The target was an asparaginase from Halieaceae.

Target sequence: MQLFVLETGGTINGILDPGAVAPTSSRVAAWLYRHAGRLQLQPQVQIIAMKDSRAIDGDDRQRLAAAVEAAPVQRILIPHGTYTMPETGRYLREHLSEQSLAKSVVLVGSMTPLGEPASDAPAALEFALATLREKPVGVWIAVGGRVWDPHAVVKDPATGNYVPHQRP

Starting minibinder sequence: MSDDLGLSFEEAKFLGGVLLELIQEDEFDSEEDRQYVINEMARTVKSLAKMPKGDKVIQQLFEGLVKAGNPTAKETIKKLKKVLP

Co-folded model of the target and the binder:
Amino acid sequence: MQLFVLETGGTINGILDPGAVAPTSSRVAAWLYRHAGRLQLQPQVQIIAMKDSRAIDGDDRQRLAAAVEAAPVQRILIPHGTYTMPETGRYLREHLSEQSLAKSVVLVGSMTPLGEPASDAPAALEFALATLREKPVGVWIAVGGRVWDPHAVVKDPATGNYVPHQRP
Amino acid sequence: MSDDLGLSFEEAKFLGGVLLELIQEDEFDSEEDRQYVINEMARTVKSLAKMPKGDKVIQQLFEGLVKAGNPTAKETIKKLKKVLP
């Protein structure tokens, strides 16, 4: 599976707060390449930002959207922090061209960093990759073992879980 | 895949560093995973060889592989010697 990986940071990469110094490496990139044979991946990684999602700004989102537009493949993975991931997902749906909205774009995050004992990040990445294999059209969030519409999800501040934004 | 797909010097240097770390660890779950990393390092080095600043990075990657000295690093060195002039 050919895959463009557009990194923005987040806890999944070991970035734990908005004041963290940007790392010079990527835990997500290392994990993807380590497992690419087994997972039958051909990843290509670009670093857009390495930030806590609360520090992601409009310029970061503009550069991210430009990278989605320029990507020569249909499947795009976006590692991202979970706090503002719905905002980034909505931004992409609202600002991408119709041509790029025909691509399959999945944002992914975790509650604990890759490489930590009992981290949820490996399962989160495998779920996001399985979602991309099905190639859902448009921009989606893969968090908590579910696929979310960015317009229909919010992070519950009490639990940290993603829940429906407009409850019946 | 071709380095013409927008792989910059900084991106190739970054990827080389990631692959070197994996080879230094030499902790792969399968032969398929190990071979993928070896082959990707060879492709990355071949891309760097076409870039004006690539030679220094290639030398640093070779030095890291020699220092590692493990079976995967040795196999990687052998493969790199076949794809470089």

Nothing here was measured: the complexes were predicted, and every effect on binding was computed from their modelled interfaces.

## Mutant 1: Leu5Ala and Phe28Leu

With Leu5Ala and Phe28Leu, both in loops, the design was expected to be a much weaker binder than the start. The backbone of binder Leu5 had hydrogen-bonded to target Gln44, which alanine only grazed. Leu28 sat more closely against target Arg34 than phenylalanine had, but neighbouring binder Glu27 lost its backbone hydrogen bond to that arginine. The backbone groups were all still present, so the loops had probably shifted, though neither substitution could be blamed alone.

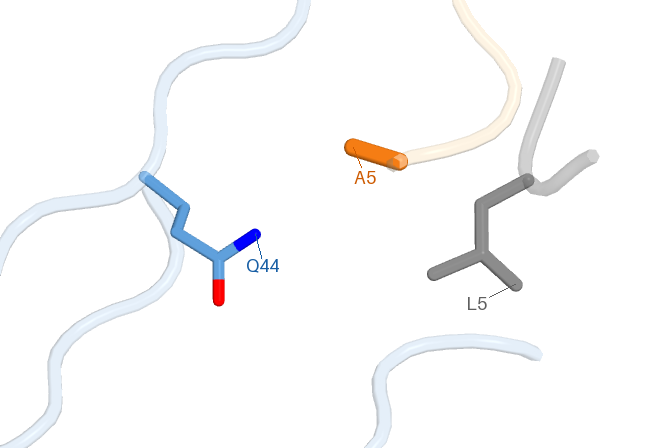
Leu5Ala beside target Gln44, with the old binder laid onto the new pose, the old side chain gray, the new one orange and the target blue. These views use one predicted model apiece and draw its polar contacts as dashes; the discussion ignores those that don't recur across predictions.

## Mutant 2: Glu40Tyr

Glu40Tyr, in the binder's second helix, was predicted to diminish binding. Like glutamate, the tyrosine lay against target Tyr33, and it added a hydrogen bond to the backbone of target Pro43. Binder Tyr36, a turn away, lost its contact with Tyr33. The bulky ring may have disturbed its surroundings more than the new bond could repay.

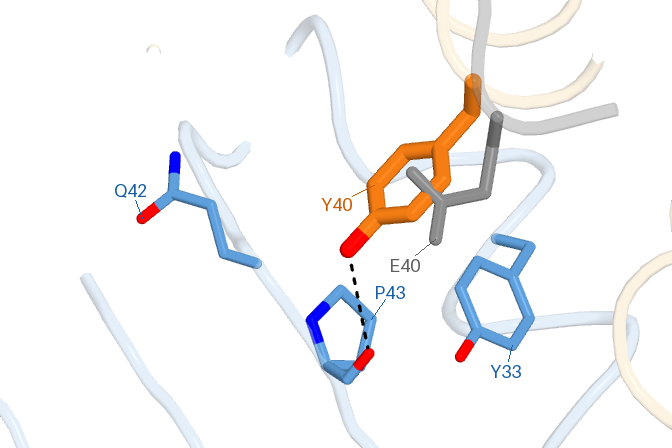
Glu40Tyr with target Tyr33, Gln42 and Pro43.

## Mutant 3: Met1Ile and Phe28Leu

Pairing Met1Ile with Phe28Leu was predicted to diminish binding sharply. The binder's first residue had no lasting contact in either form, and position 28 only brushed target Arg34 before and after. Binder Glu27 again lost its backbone bond to Arg34, while binder Asp33 stopped packing against target His35 and Arg38. The repeated loss cast suspicion on Phe28Leu, although it was never tried alone.

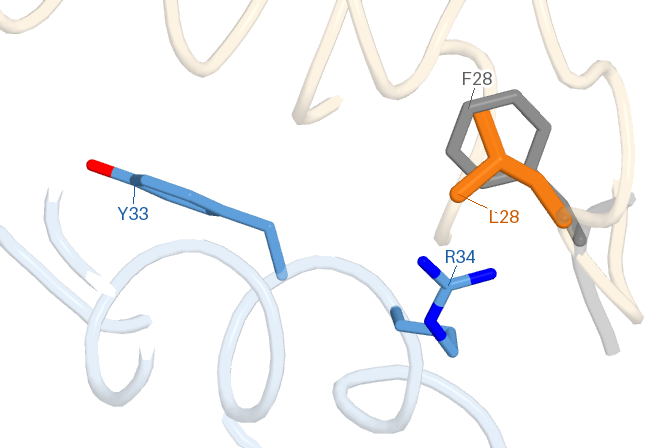
Phe28Leu near target Tyr33 and Arg34, with the old binder superposed on the new pose.

## Mutant 4: Leu22Phe and Tyr36Phe

A far weaker binder was expected from Leu22Phe with Tyr36Phe. Leu22, in the binder's first helix, had rested against target Tyr33 and Arg34. Binder Tyr36 had covered target Tyr33, Ala36 and Gly37 and hydrogen-bonded to the backbone of Leu41. The mutant could not be placed reliably, so its contacts were unknown. Crowding at position 22 and the missing hydroxyl at 36 were both plausible causes.

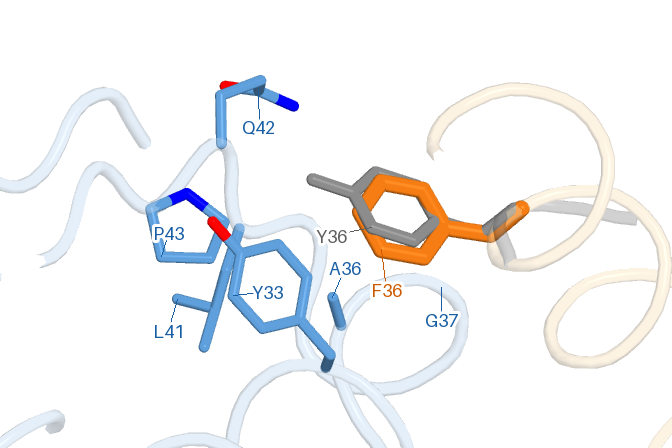
Tyr36Phe laid onto the earlier design's pose, near target Tyr33, Ala36, Gly37 and Leu41.

## Mutant 5: Asp33Glu and Val37Ala

Asp33Glu and Val37Ala, both in the second helix, were predicted to diminish binding greatly. Binder Asp33 had nestled against target Arg34, His35 and Arg38 and hydrogen-bonded to the backbone of Gly37 and Arg38, at the end of a target helix. Binder Val37 had only skimmed target Tyr33. No trustworthy pose emerged. Glutamate's extra methylene may have misplaced the carboxylate, or the smaller alanine may have loosened the binder's own packing.

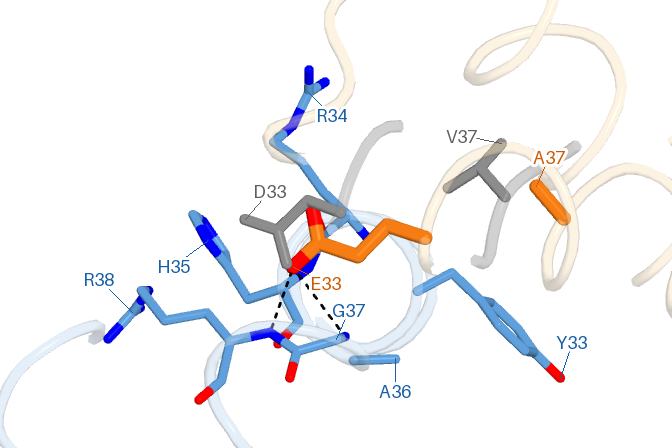
Asp33Glu and Val37Ala beside the target stretch from Tyr33 to Arg38.

## Mutant 6: Glu40Leu

Glu40Leu left predicted binding about where it was. Leucine took over glutamate's contact with target Tyr33, but binder Tyr36 came away from that ring, and binder Asp33 from target His35. A hydrophobic side chain should suit an aromatic neighbour, so these losses may have cancelled a gain. The starting design remained the running best.

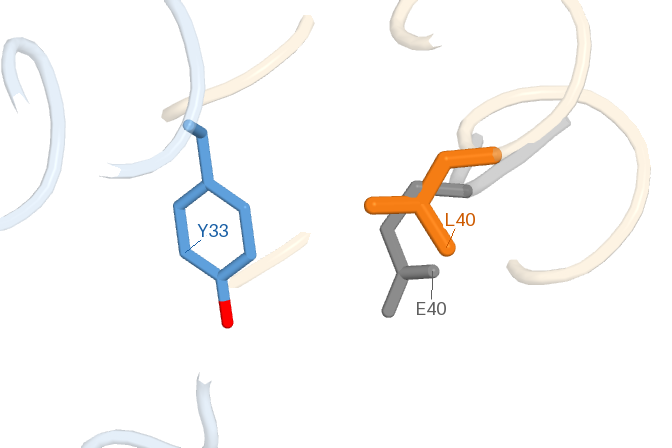
Glu40Leu next to target Tyr33.

## Mutant 7: Val18Tyr

The Val18Tyr mutant was expected to be a much weaker binder. Valine, in the binder's first helix, had fitted against Ala29 and Ala30 of the target helix, whereas the tyrosine version had no dependable placement. Alanines let helices approach closely, and there was probably too little room for a large ring.

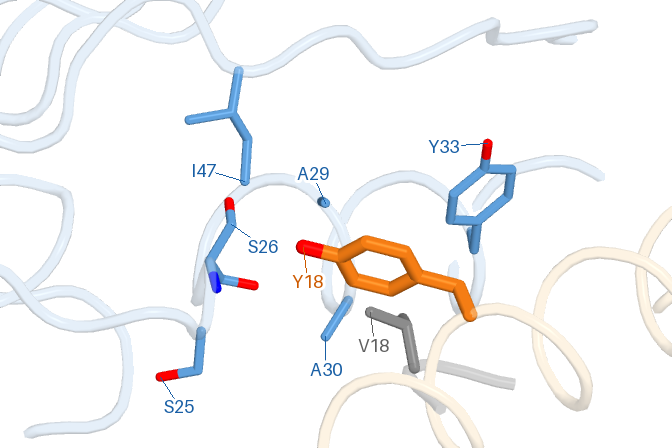
Val18Tyr among target residues including Ala29, Ala30 and Tyr33.

## Mutant 8: Leu15Arg and Leu80Ala

Together, Leu15Arg and Leu80Ala were predicted to boost binding greatly, and both were carried forward in a new running best. Arg15, in the binder's first helix, lay against target Tyr33 as leucine had. Position 80, in the fourth helix, had no persistent target contact either way. Binder Val18 now reached Tyr33 too, while binder Asp33 lost its packing against target Arg38. Arginine can offer an aromatic ring both an aliphatic stem and a cation, which made it the likelier contributor, but an indirect effect of Ala80 could not be excluded.

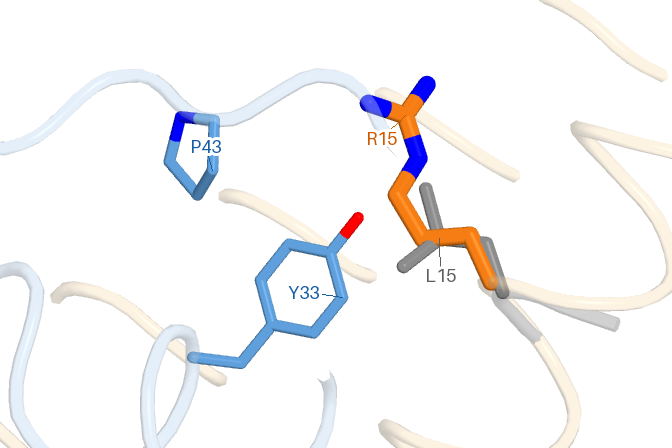
Leu15Arg with target Tyr33 and Pro43.

## Mutant 9: Glu27Asp

Glu27Asp made no appreciable difference to predicted binding and was not kept. This binder loop residue retained its backbone hydrogen bond to target Arg34 and added a salt bridge to it. An exposed charge pair often gains little over the same groups in water, which may explain the lack of benefit.

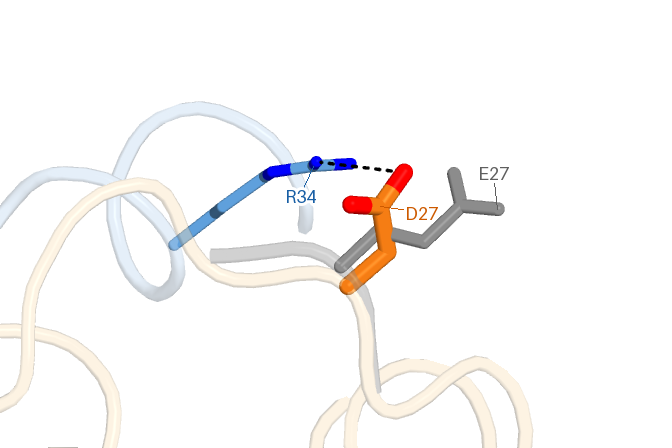
Glu27Asp beside target Arg34.

## Mutant 10: Val18Leu

Val18Leu was expected to bind about as well as the running best, which stayed in place. Leucine kept valine's contacts with target Ala30 and Tyr33 and added Ala29, and binder Leu7 met target Gln44. In exchange, binder Phe14 left target Ser26 and binder Leu22 left target Ala30. The site seemed to accommodate a modestly larger aliphatic group by redistributing contacts.

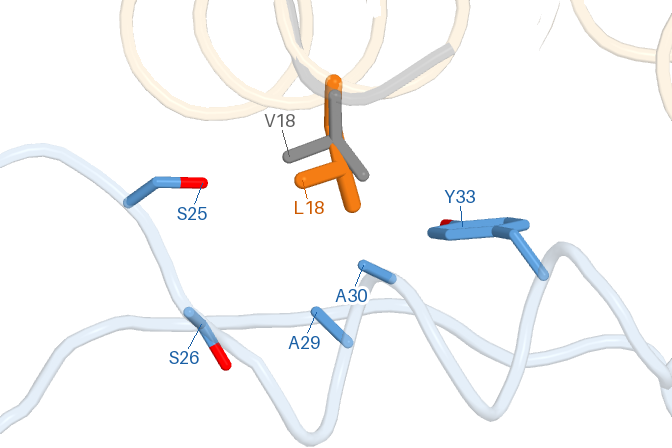
Val18Leu with target Ser25, Ser26, Ala29, Ala30 and Tyr33.

## Mutant 11: Arg15Leu and Tyr36Asn

Combining Arg15Leu with Tyr36Asn was predicted to diminish binding severely. It removed both the arginine lying on target Tyr33 and the tyrosine that covered target Ala36 and Gly37 and bonded to the Leu41 backbone. The resulting pose was too uncertain to read. Asparagine was probably too short to stand in for tyrosine, although the reversion at position 15 could also have contributed.

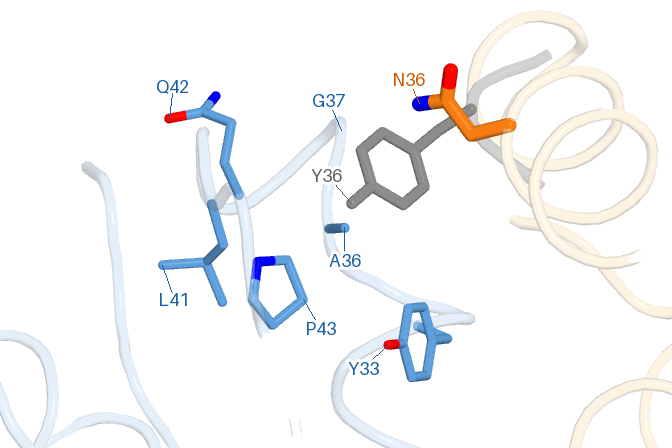
Tyr36Asn near target residues including Ala36, Gly37 and Leu41.

## Mutant 12: Ala68Ile and Pro71Glu

Predicted binding was essentially unchanged by Ala68Ile and Pro71Glu, and neither was retained. These positions, in the binder's third and fourth helices, made no consistent target contact before or after. Elsewhere, binder Leu7 gained packing against target Gln44 and binder Arg15 hydrogen-bonded to target Tyr33, while binder Val18 lost touch with that ring. The contacts did not reveal how those shifts arose.

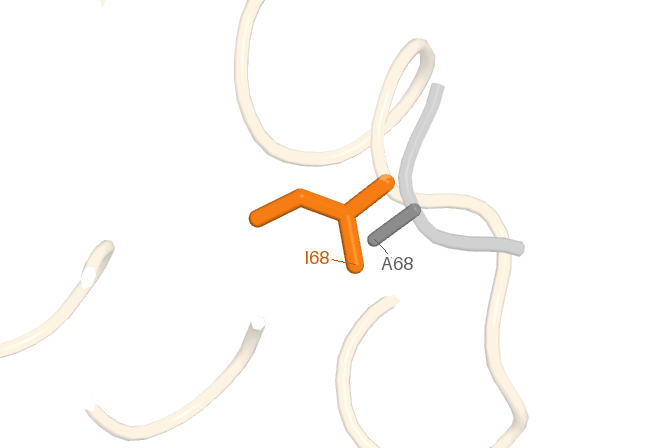
Ala68Ile, with no target residue near enough to draw.

## Mutant 13: Leu5Met and Arg15Leu

Leu5Met with Arg15Leu was expected to give a weaker binder. Binder Leu5 had touched target Pro72 and made its backbone bond to target Gln44, and methionine held neither. Leu15 still met target Tyr33, but binder Val18 no longer did. This fitted a useful role for Arg15, though the disengaged N-terminal loop was an equally reasonable explanation.

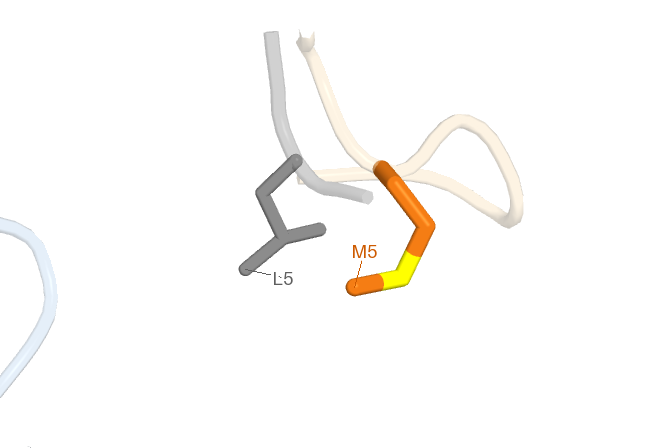
Leu5Met, with the old binder laid onto the new pose and no target residue close enough to show.

## Mutant 14: Glu32Ser and Asp33Pro

Glu32Ser and Asp33Pro, early in the second helix, were predicted to diminish binding by a wide margin. Serine gave up glutamate's contact with target Gly37. Proline merely grazed target Arg34, losing aspartate's packing against His35 and its bonds to the backbone of Gly37 and Arg38. Binder Leu5 also let go of target Gln44 and Pro72. Proline has no polar side chain and constrains the backbone, so it may have unseated this end of the helix, with serine's share unknown.

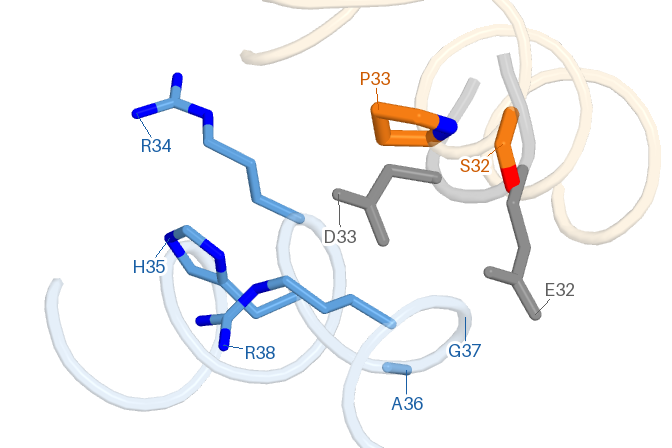
Asp33Pro and Glu32Ser beside target residues Arg34 through Arg38.

## Mutant 15: Glu27Gly and Tyr36Asp

The mutant carrying Glu27Gly and Tyr36Asp was expected to be a far weaker binder. Glycine preserved the backbone bond to target Arg34. Asp36, however, scarcely reached target Gly37 and lost tyrosine's contacts with Ala36 and Leu41. Binder Glu32 and Asp33 also lost their hold on Gly37, and binder Leu5 left target Pro72. New contacts, from binder Arg15 to the target Pro43 backbone and from binder Phe28 to Arg34, did not compensate. The losses around Gly37 suggested that exchanging a broad ring for a short acid was the main cost.

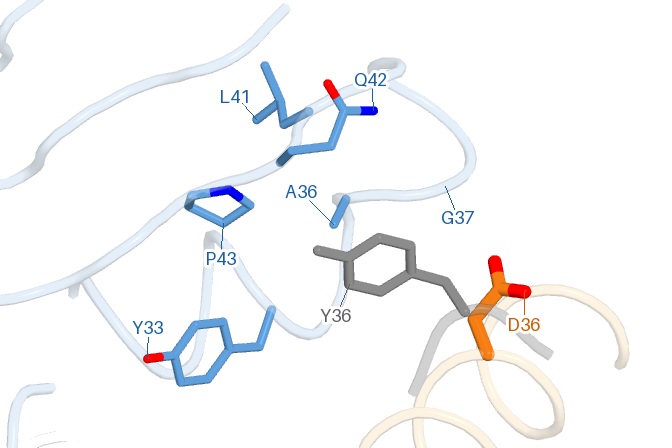
Tyr36Asp with target residues including Ala36, Gly37, Leu41 and Pro43.

## Mutant 16: Glu40Leu

Tried again, now alongside Arg15 and Ala80, Glu40Leu was predicted to boost binding and became part of the running best. In this background Glu40 had only a glancing contact with target Tyr33, and leucine packed properly against the ring without losses elsewhere. The contact between binder Tyr36 and target Tyr33, which this substitution had cost earlier, was already absent. That may be why a previously neutral change now helped.

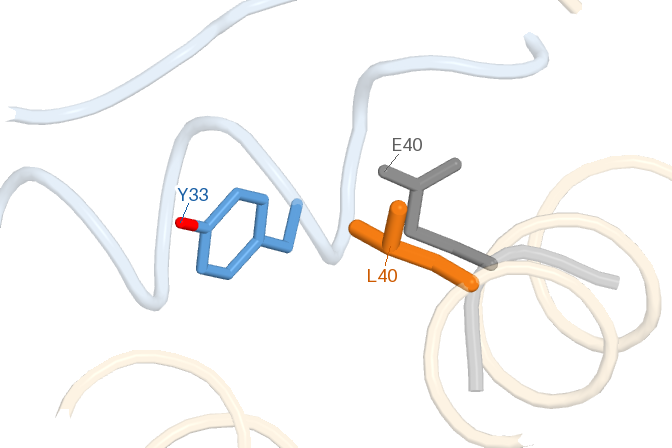
Glu40Leu against target Tyr33.

## Mutant 17: Asp4Glu and Phe14Tyr

A weaker binder was expected from Asp4Glu with Phe14Tyr. Either acid at binder loop position 4 only brushed target Gln44. In the first helix, Tyr14 kept phenylalanine's contacts with target Ser25, Ser26 and Ile47 and added a hydrogen bond to the Ser26 backbone, but lost Ala29. Accommodating the hydroxyl may have drawn the ring from its hydrophobic seat, although that substitution was not tested alone.

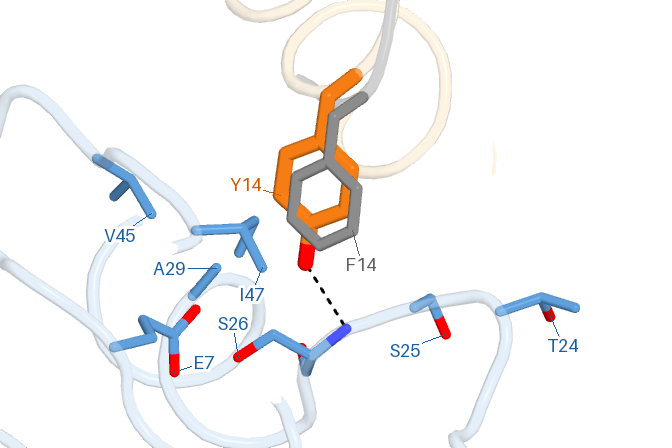
Phe14Tyr among target residues including Ser25, Ser26, Ala29 and Ile47.

## Mutant 18: Phe28Met

Phe28Met was predicted neither to boost nor to diminish binding appreciably, and was not adopted. In the running best, phenylalanine leaned on target Arg34. Methionine made only slight contact, but binder Asp29 formed a salt bridge with the arginine, perhaps offsetting the loss.

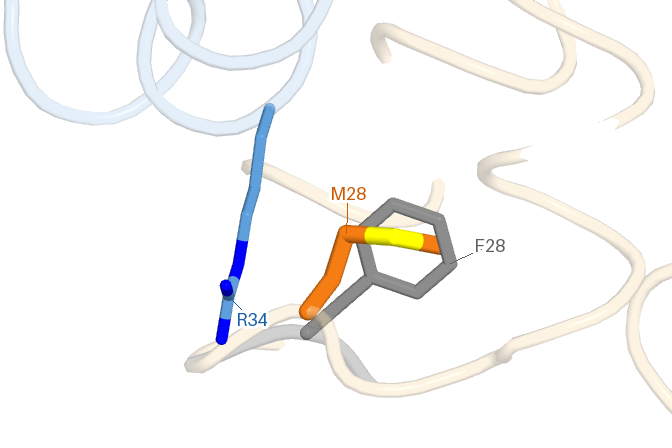
Phe28Met beside target Arg34.

## The final design and what the target favored

The overall best was mutant 16, carrying Leu15Arg, Glu40Leu and Leu80Ala. It was expected to be a much stronger binder than the starting design, and its interface was predicted with confidence.

Final sequence: MSDDLGLSFEEAKFRGGVLLELIQEDEFDSEEDRQYVINLMARTVKSLAKMPKGDKVIQQLFEGLVKAGNPTAKETIKKAKKVLP

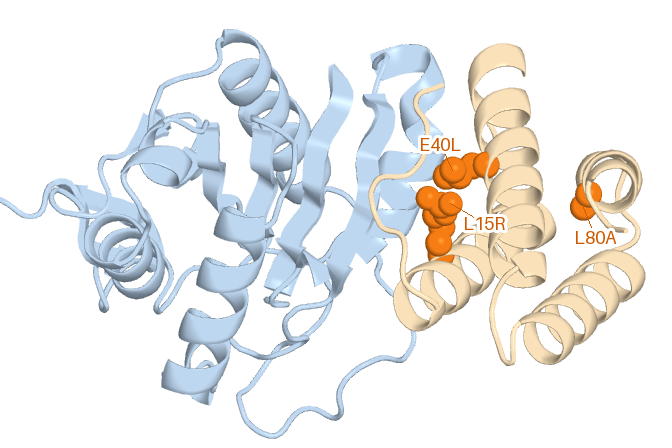
The whole final complex, with the target pale blue, the binder pale orange and the side chains that differ from the start as orange spheres.

The predictions favored surrounding target Tyr33 with the binder's aliphatic Val18, Leu19, Leu22 and Leu40, together with Arg15, whose apparent benefit was never isolated. Position 18 accepted valine or leucine but not tyrosine. Position 40 also fared worse with tyrosine, and gained from leucine only once Arg15 and Ala80 were present. Against target Ala29 and Ile47, a plain phenyl ring appeared preferable at binder position 14.

At the end of the target helix, around Gly37, the models favored a short carboxylate at binder position 33 and tyrosine at 36. Every mutant altering either was predicted to bind far more weakly, though each carried a second substitution. At the edges, the backbones of binder Leu5 and Glu27 bonded to target Gln44 and Arg34, and in the final model binder Glu11 and Glu21 bonded to target Gln46 and Ser25. Binder position 27 tolerated aspartate and 28 tolerated methionine, whereas mutants containing Leu28 or replacing Leu5 fared poorly.

Overall, the predictions favored preserving those backbone bonds and filling in around target Tyr33 without adding bulky rings. They gave no reward for trading existing packing for an extra hydrogen bond or salt bridge.